Designing a minibinder for a DUF4145 protein

The target is the DUF4145 domain-containing protein from Fervidicola ferrireducens.

Target sequence: MITYEDSNIRTYLKIVELCCQNNLIQQGLTILEESLITYILEKMNLNITEIAYREIPSKISYKLKKGEEISEDEVRFINALGKDIFLLLYDIAGIRNDINHCGFRKSASSCTSLKENLNYFLQKARNIIESID

Starting binder: SSEIKDLKELIDKIKNDGFFDPEDIKKEFKKLKNKYPHNPVFYIVLNAAEKNDDLDPEDVIELLEILLKLIS

In silico complex, binder last:
């Protein structure tokens, strides 16, 4: 693990905040998702650039949300980090997918709602990260 | 640092050359990720930008300037 101590995740979350302030909402959502995946892998001492490892947090989030059985290896992630970070990851991925499939490009009300969602997710991520650290 | 120099050069290329091709920008992002594999900030931000199917050059410039400000 690169030991950027607490500053790595805090730097990622600052980038998301600046994205939100500058109305880069789709970028902010994707950066937040990538940041949480990376943080989870760092906490589990896994290579953050390995594609197979980067899929694990999303698999756990889906299984938790759908009530599917969690494998023994996946239970280790939940024991280390708790469920909340994976449930948040599920919600962020859901909104990002809605943008990509629905074509929410030009609606003013859609932009306002997405910005409010990004702010909410950012605040929730900060609270969850603080409880883990 | 070389990260700061590389980011400034990419920003200038997009702003001043008037030539902006999403596939060329994605290639530049891949070069930066490969050059700095130990810097998770680059990895996260540039991965996120690459996943955006609608690369708007103004949004890319603003994102890169945010990144430049944070690592300067």
């Amino acid at each position: 693990m690169i030991t950027y101590e607490d500053s790595n995740i805090r730097t990622y979350l600052k980038i998301v905040e600046l994205c939100c302030q500058n109305n880069l909402i789709q970028q902010g959502l994707t950066i937040l998702e990538e940041s949480l995946i990376t943080y989870i892998l760092e906490k589990m001492n896994l290579n953050i650039t390995e594609i197979a490892y980067r899929e694990i947090p999303s698999k756990i989030s889906y299984k938790l949300k759908k009530g599917e059985e969690i494998s023994e290896d996946e239970v280790r992630f939940i024991n280390a980090l708790g469920k909340d970070i994976f449930l948040l990851l599920y919600d962020i991925a859901g909104i990002r997918n809605d943008i990509n499939h629905c074509g929410f490009r030009k609606s003013a009300s859609s932009c306002t709602s997405l910005k409010e969602n990004l702010n909410y997710f950012l605040q929730k991520a900060r609270n969850i990260i603080e409880s883990i650290d | 640092s070389s990260e700061i120099k590389d980011l400034k050069e990419l920003i200038d290329k997009i702003k001043n050359d008037g030539f902006f091709d999403p596939e060329d920008i994605k290639k530049e992002f891949k070069k930066l990720k490969n050059k700095y594999p130990h810097n998770p900030v680059f990895y996260i931000v540039l991965n996120a930008a690459e996943k955006n199917d609608d690369l708007d050059p103004e949004d890319v410039i603003e994102l890169l300037e945010i990144l430049l400000k944070l690592i300067s």

Every structure and binding outcome here comes from computation, not experiment.

1. Problem: In the starting binder, the first parent, Pro40 touches target Tyr4 and Tyr12, Tyr43 meets target Thr49 and Arg54, and Asn47 grazes target Glu34. What does Pro40Phe + Tyr43Phe + Asn47Asp do? Solution: The modelled interaction gets far weaker, with no reliable placement of the binder. Asp47 may repel Glu34, or Phe40 may be too bulky.

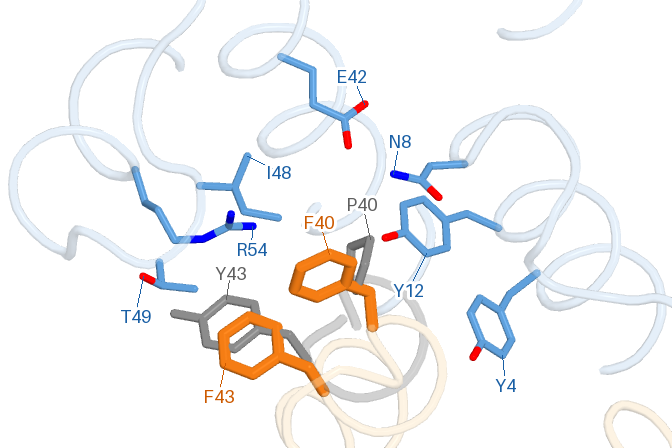
Pro40Phe + Tyr43Phe near target Tyr4, Tyr12, Thr49 and Arg54, with old side chains gray, new ones orange and target residues blue. Each close-up shows one of several predicted models, with close polar atoms joined by dashes; the text counts only contacts that most of the models share.

2. Problem: Binder Ala48 rests against target Thr30 and Ile31, while Asn52 brushes target Gln26 and Gln27. How does Ala48Asp + Asn52Thr fare? Solution: The modelled interaction weakens sharply, and the pose becomes uncertain. Burying a charge where a methyl group sat is the likelier cause.

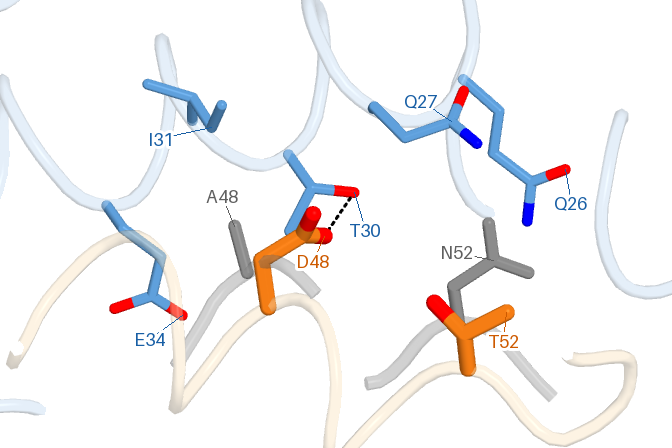
Ala48Asp + Asn52Thr beside target Gln26, Gln27, Thr30 and Ile31.

3. Problem: Binder Ile44 contacts target Tyr12, Glu34, Ser35 and Thr38; Ala49 has no lasting partner. What follows from Ile44Arg + Ala49Ile? Solution: A much weaker modelled interaction, without a dependable pose. Arginine may fit poorly in isoleucine's place despite the nearby acid, or Ile49 may crowd the binder's own fold.

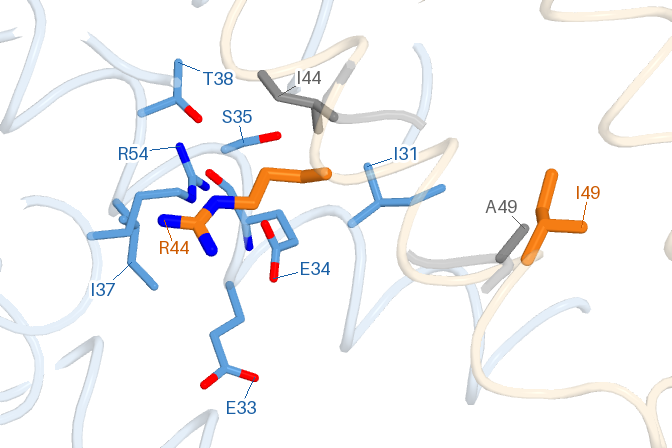
Ile44Arg + Ala49Ile overlaid on the parent's pose, near target Glu34, Ser35 and Thr38.

4. Problem: Binder Tyr43 meets target Thr49 and Arg54, Ala48 meets target Thr30 and Ile31, Asp54 forms a salt bridge with target Arg105, and Glu62 touches target Leu24. What about Tyr43Gln + Ala48Phe + Asp54Arg + Glu62Asp? Solution: The modelled interaction is far weaker, and no clear arrangement emerges. Phe48 probably lacks room, and Arg54 on the binder would face a like charge.

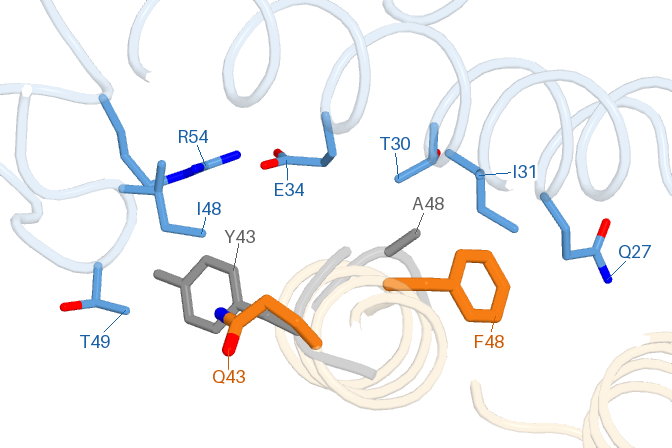
Ala48Phe + Tyr43Gln near target Thr30, Ile31, Thr49 and Arg54.

5. Problem: Binder Ala48 lies against target Thr30 and Ile31. What does Ala48Glu do alone? Solution: It greatly weakens the modelled interaction and leaves the pose unresolved. The site seems too tight and nonpolar for a long acid, and target Glu34 is close by.

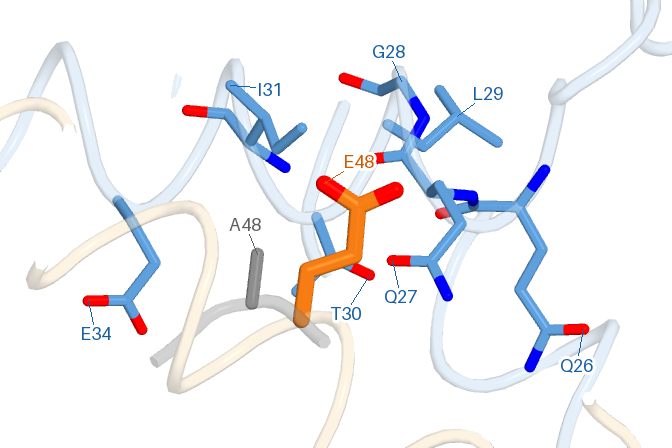
Ala48Glu overlaid on the parent's pose, beside target Thr30, Ile31 and Glu34.

6. Problem: Binder Lys51 touches target Thr30 and forms a salt bridge with target Glu34. How does Lys51Asn compare? Solution: The modelled interaction gets weaker. Asn51 only skims Glu34, and binder Ile44 loses target Glu34 and Ser35. Lysine's reach and charge probably hold this helix close.

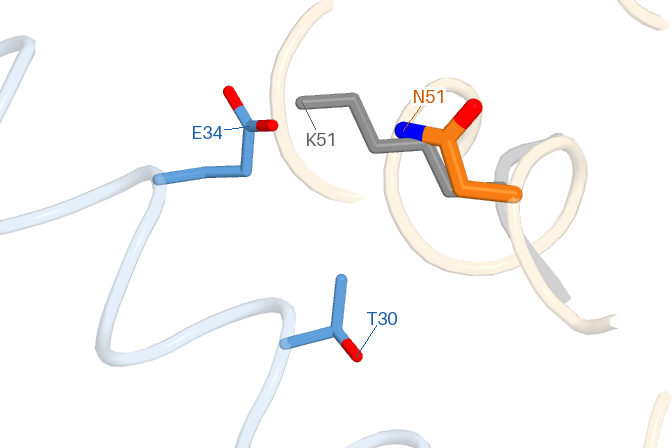
Lys51Asn with target Thr30 and Glu34.

7. Problem: Binder Tyr43 meets target Thr49 and Arg54, Ile44 meets target Tyr12, Glu34, Ser35 and Thr38, and Glu62 meets target Leu24. What comes of Tyr43Phe + Ile44Leu + Glu62Gln? Solution: The modelled interaction is about level, so the parent stays. The new residues keep those partners except Thr38. Binder Pro40 loses target Tyr12, while Asp59 gains a salt bridge to target Lys106 and Ile66 reaches target Asn22. Gains and losses may cancel.

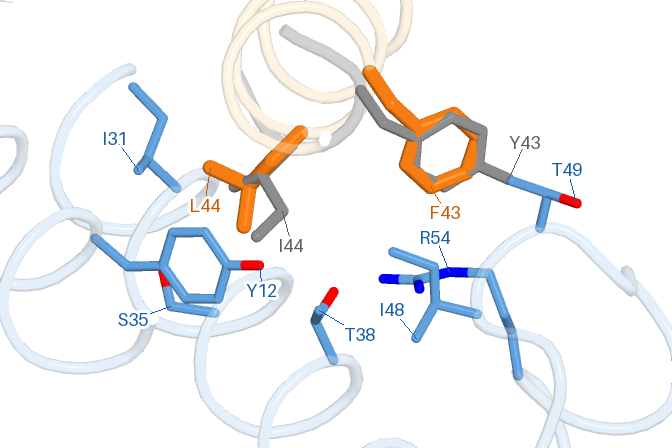
Ile44Leu + Tyr43Phe near target Tyr12, Ser35, Thr38, Thr49 and Arg54.

8. Problem: Binder Ile44 contacts target Tyr12, Glu34, Ser35 and Thr38, and Ala48 contacts target Thr30 and Ile31. What is the effect of Ile44His + Ala48Asn? Solution: The modelled interaction becomes much weaker, with no trustworthy pose. Even neutral polar groups may be costly to bury here, and asparagine also outsizes alanine.

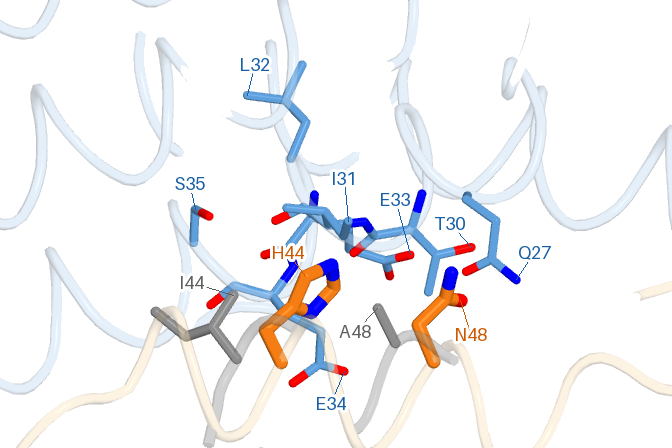
Ile44His + Ala48Asn overlaid on the parent's pose, near target Thr30, Ile31, Glu34 and Ser35.

9. Problem: Binder Pro40 touches target Tyr4 and Tyr12, and Val41 shares Tyr12. Binder Ile66 and Leu70 meet target Leu18, with Leu70 also reaching Ile15. What does Pro40Ile + Val41Arg + Ile66Tyr + Leu70Pro do? Solution: The modelled interaction is far weaker, and the binder finds no settled position. Proline may disrupt the fourth helix, and Arg41 brings charge to a greasy patch.

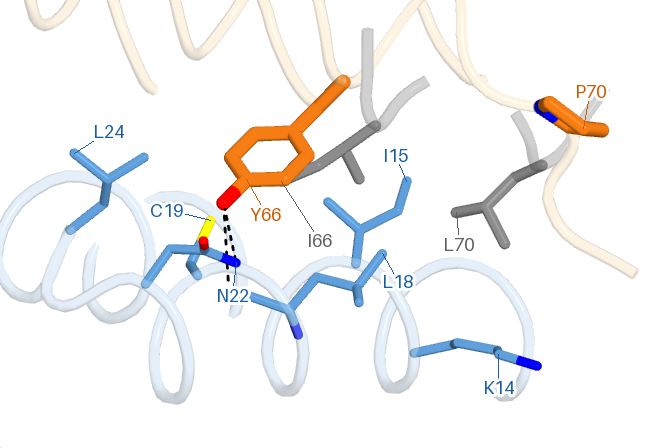
Ile66Tyr + Leu70Pro near target Ile15, Leu18 and Cys19.

10. Problem: Binder His38 brushes target Tyr4, Tyr43 meets target Thr49 and Arg54, and Asp59 touches target Leu24. How does His38Gly + Tyr43Leu + Asp59Gln fare? Solution: The modelled interaction gets stronger, making this the parent. Gly38 has no lasting partner, Leu43 moves to target Ile48, and Gln59 keeps Leu24. Binder Asn47 now contacts and hydrogen-bonds to target Glu34, so the helix may sit better, though no single change can be credited.

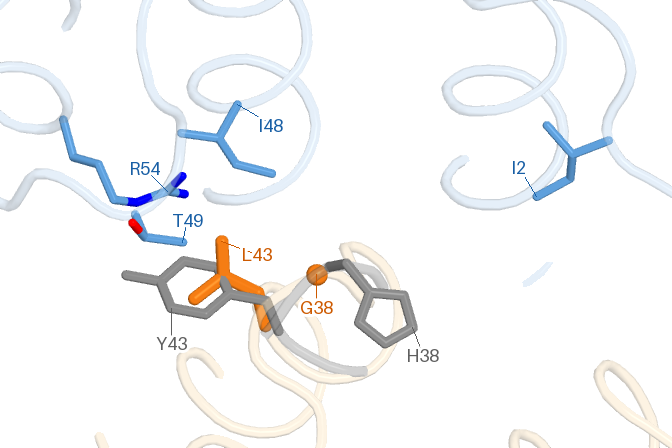
Tyr43Leu + His38Gly near target Ile2, Ile48, Thr49 and Arg54.

11. Problem: Binder Leu70 lies against target Ile15 and Leu18. What does Leu70Ile do? Solution: It strengthens the modelled interaction and is carried forward. Ile70 keeps both partners and adds target Lys14, suggesting that its branching better fits this nonpolar surface.

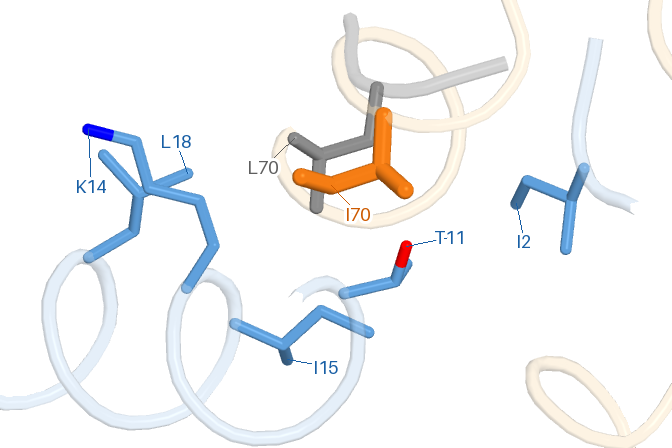
Leu70Ile with target Lys14, Ile15 and Leu18.

12. Problem: Binder Gly38 grazes target Tyr4, Ala48 meets target Thr30 and Ile31, Glu62 meets target Leu24, and Ile66 meets target Leu18 and Cys19. What follows from Gly38Met + Ala48Leu + Glu62Gln + Ile66Val? Solution: A far weaker modelled interaction, with the pose in doubt. Even a nonpolar side chain may be too large at 48, though the other changes could contribute.

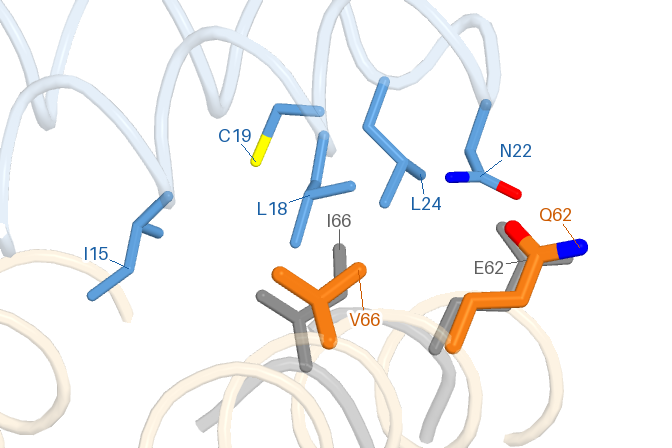
Ile66Val + Glu62Gln near target Leu18, Cys19 and Leu24.

13. Problem: Binder Asn52, in a loop, skims target Gln26 and Gln27. How does Asn52Ile compare? Solution: The modelled interaction weakens greatly. Ile52 settles against Gln27 and binder Leu63 gains target Gln27 and Ile31, while Gln59 loses target Leu24. These contacts do not explain so large a drop.

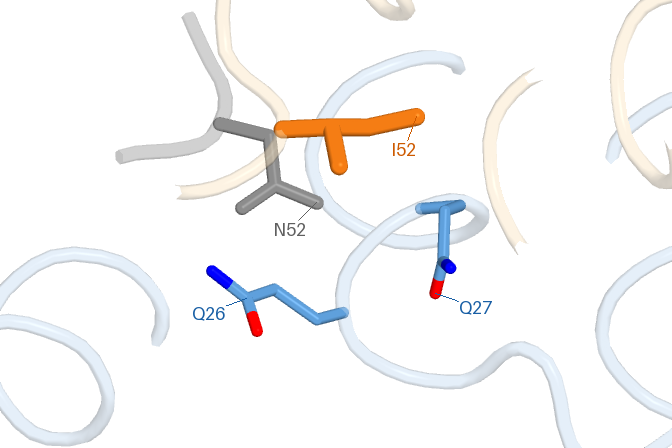
Asn52Ile with target Gln26 and Gln27.

14. Problem: Binder Asn34 has no lasting partner, Val41 touches target Ile2, Tyr12 and Ile15, Asn52 skims target Gln26 and Gln27, and Glu62 meets target Leu24. What about Asn34Asp + Val41Ile + Asn52Ile + Glu62Val? Solution: The modelled interaction gets stronger, and this becomes the parent. Asp34 stays clear, Ile41 keeps only Ile15, Ile52 engages both glutamines, and Val62 adds target Asn22. Binder Leu63 gains target Ile31, and Ile66 and Leu67 gain Ile15, while Val45 loses Ile15 and Asn47 its hydrogen bond. Closer packing of the fourth helix may be responsible, and Ile52's effect seems to depend on its companions.

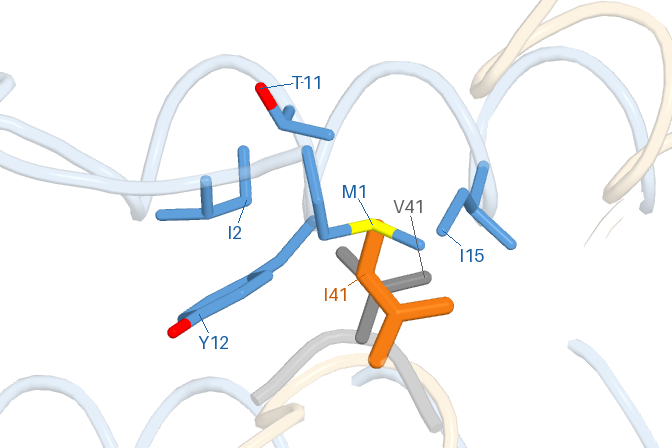
Val41Ile near target Ile2, Tyr12 and Ile15.

15. Problem: Binder Ala48 meets target Thr30 and Ile31, Lys69 brushes target Leu18, and Phe29 and Ile71 have no lasting partners. What does Phe29Met + Ala48Gly + Lys69Glu + Ile71Leu do? Solution: The modelled interaction is much weaker. Gly48 only grazes target Gln27, Thr30 and Ile31, and the other new residues make no regular contact. The binder shifts, gaining some contacts but parting Pro40, Leu43 and Asn47 from target Tyr12, Ile48 and Glu34, respectively. Glycine may leave a gap and loosen the helix.

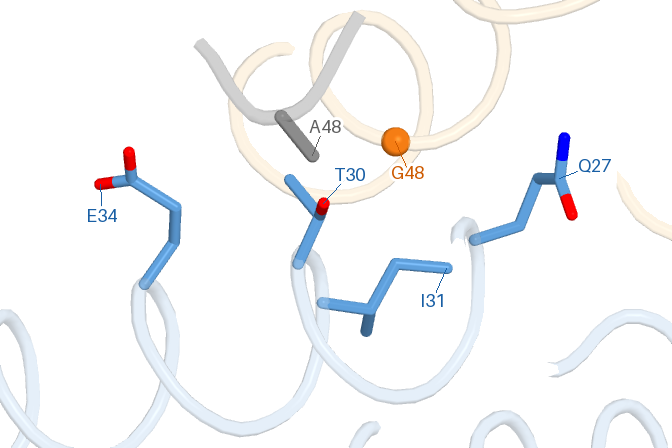
Ala48Gly beside target Gln27, Thr30 and Ile31.

16. Problem: Binder Gln59 touches target Leu24 and hydrogen-bonds to target Gln27, Ile61 has no lasting partner, and Lys69 brushes target Leu18. What comes of Gln59Asp + Ile61Val + Lys69Glu? Solution: The modelled interaction hardly moves, and the parent stays. Asp59 keeps Leu24 but loses the hydrogen bond, perhaps offset by a salt bridge from binder Asp54 to target Arg105. Val61 and Glu69 behave like their predecessors.

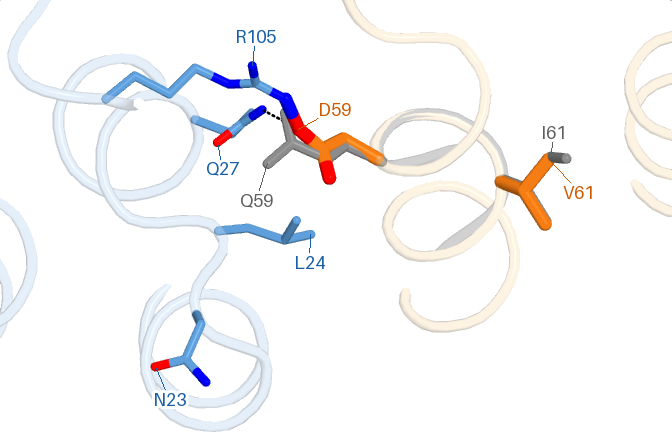
Gln59Asp + Ile61Val near target Leu24, Gln27 and Arg105.

17. Problem: Binder Ala48 meets target Thr30 and Ile31, and Ile70 meets target Lys14, Ile15 and Leu18. How does Ala48Lys + Ile70Arg fare? Solution: The modelled interaction gets far weaker, leaving no credible pose. Both changes put long, charged groups into nonpolar contacts, and Arg70 may also repel Lys14.

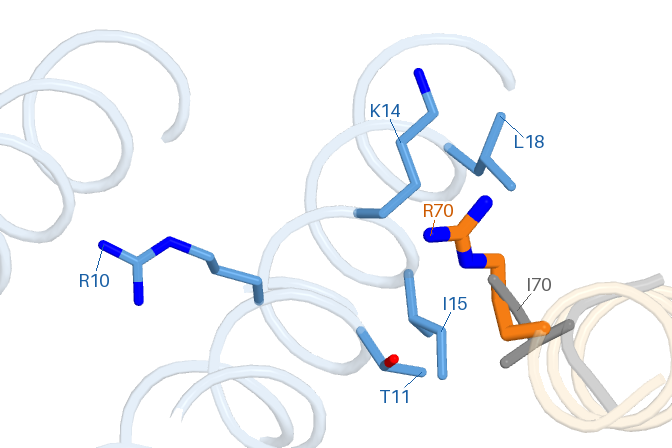
Ile70Arg near target Lys14, Ile15 and Leu18.

18. Problem: Binder Leu10 and Lys26, in the first two helices, make no regular target contact. What does Leu10Met + Lys26Arg do? Solution: The modelled interaction gets stronger, and both changes are kept. Neither new residue engages the target, but binder Lys51 gains a backbone hydrogen bond with target Asn100. Any effect is probably indirect; the contacts do not show how it arises.

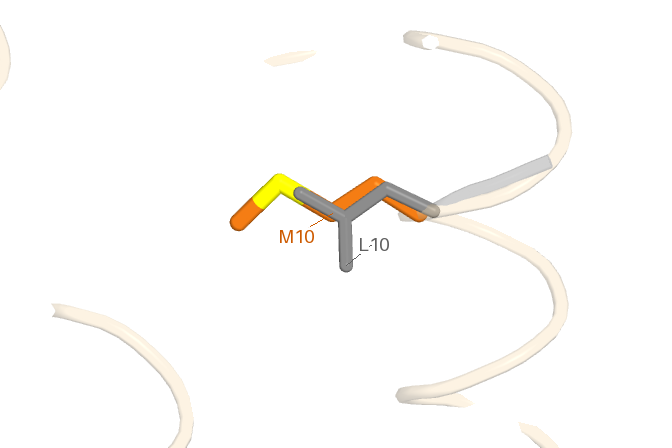
Leu10Met, with no target residue close enough to draw.

19. Problem: Binder Gly18, Phe19 and Tyr36 lie in loops without lasting target partners, and Asp54 grazes target Arg105. What follows from Gly18Pro + Phe19Asn + Tyr36His + Asp54Glu? Solution: The modelled interaction weakens, so the parent stays. None of the new residues holds a contact, although binder Ile44 gains target Ile31 and Ser35. Altered loops may support the fold less well.

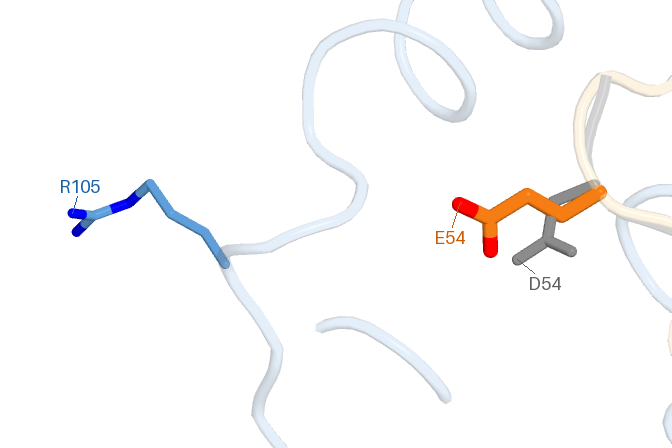
Asp54Glu with target Arg105.

The best design comes from trial 18 and carries the changes of trials 10, 11, 14 and 18. Its modelled interaction is far stronger than the starting binder's, and its interface is confidently predicted.

Final binder: SSEIKDLKEMIDKIKNDGFFDPEDIRKEFKKLKDKYPGNPIFLIVLNAAEKIDDLDPEQVIVLLEILLKIIS

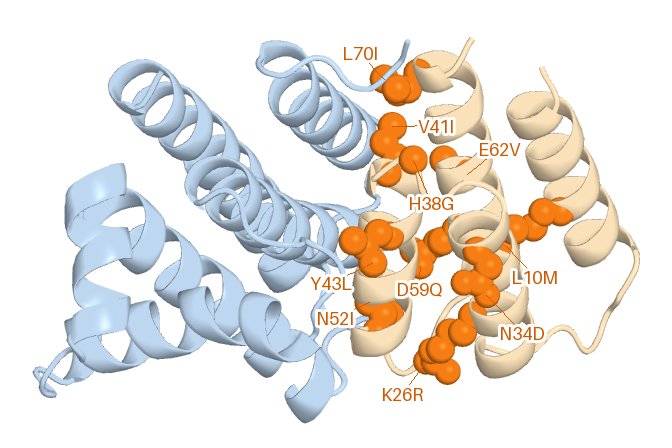
The final complex, with the target pale blue, the binder pale orange and side chains that differ from the start as orange spheres.

The predictions favor a largely nonpolar face on the binder's third and fourth helices. Position 48 wants alanine against target Thr30 and Ile31: every variant with a larger residue or glycine is much weaker in the model, though only glutamate is tested alone. Position 44 suits isoleucine or leucine near target Tyr12 and Glu34, flanked by Pro40, Ile41 and Leu43. Binder Val62, Leu63, Ile66, Leu67 and Ile70 cover the patch around target Ile15, Leu18, Leu24 and Ile31, with isoleucine preferred over leucine at 70.

At the edge, the predictions favor lysine at 51, which forms salt bridges with target Glu33 and Glu34 despite nearby Arg96. Position 59 appears to accept glutamine or aspartate, while Ile52 is favored only alongside other changes. They argue against charge or polar groups at 44 and 48, arginine or proline at 70, and shortening Lys51.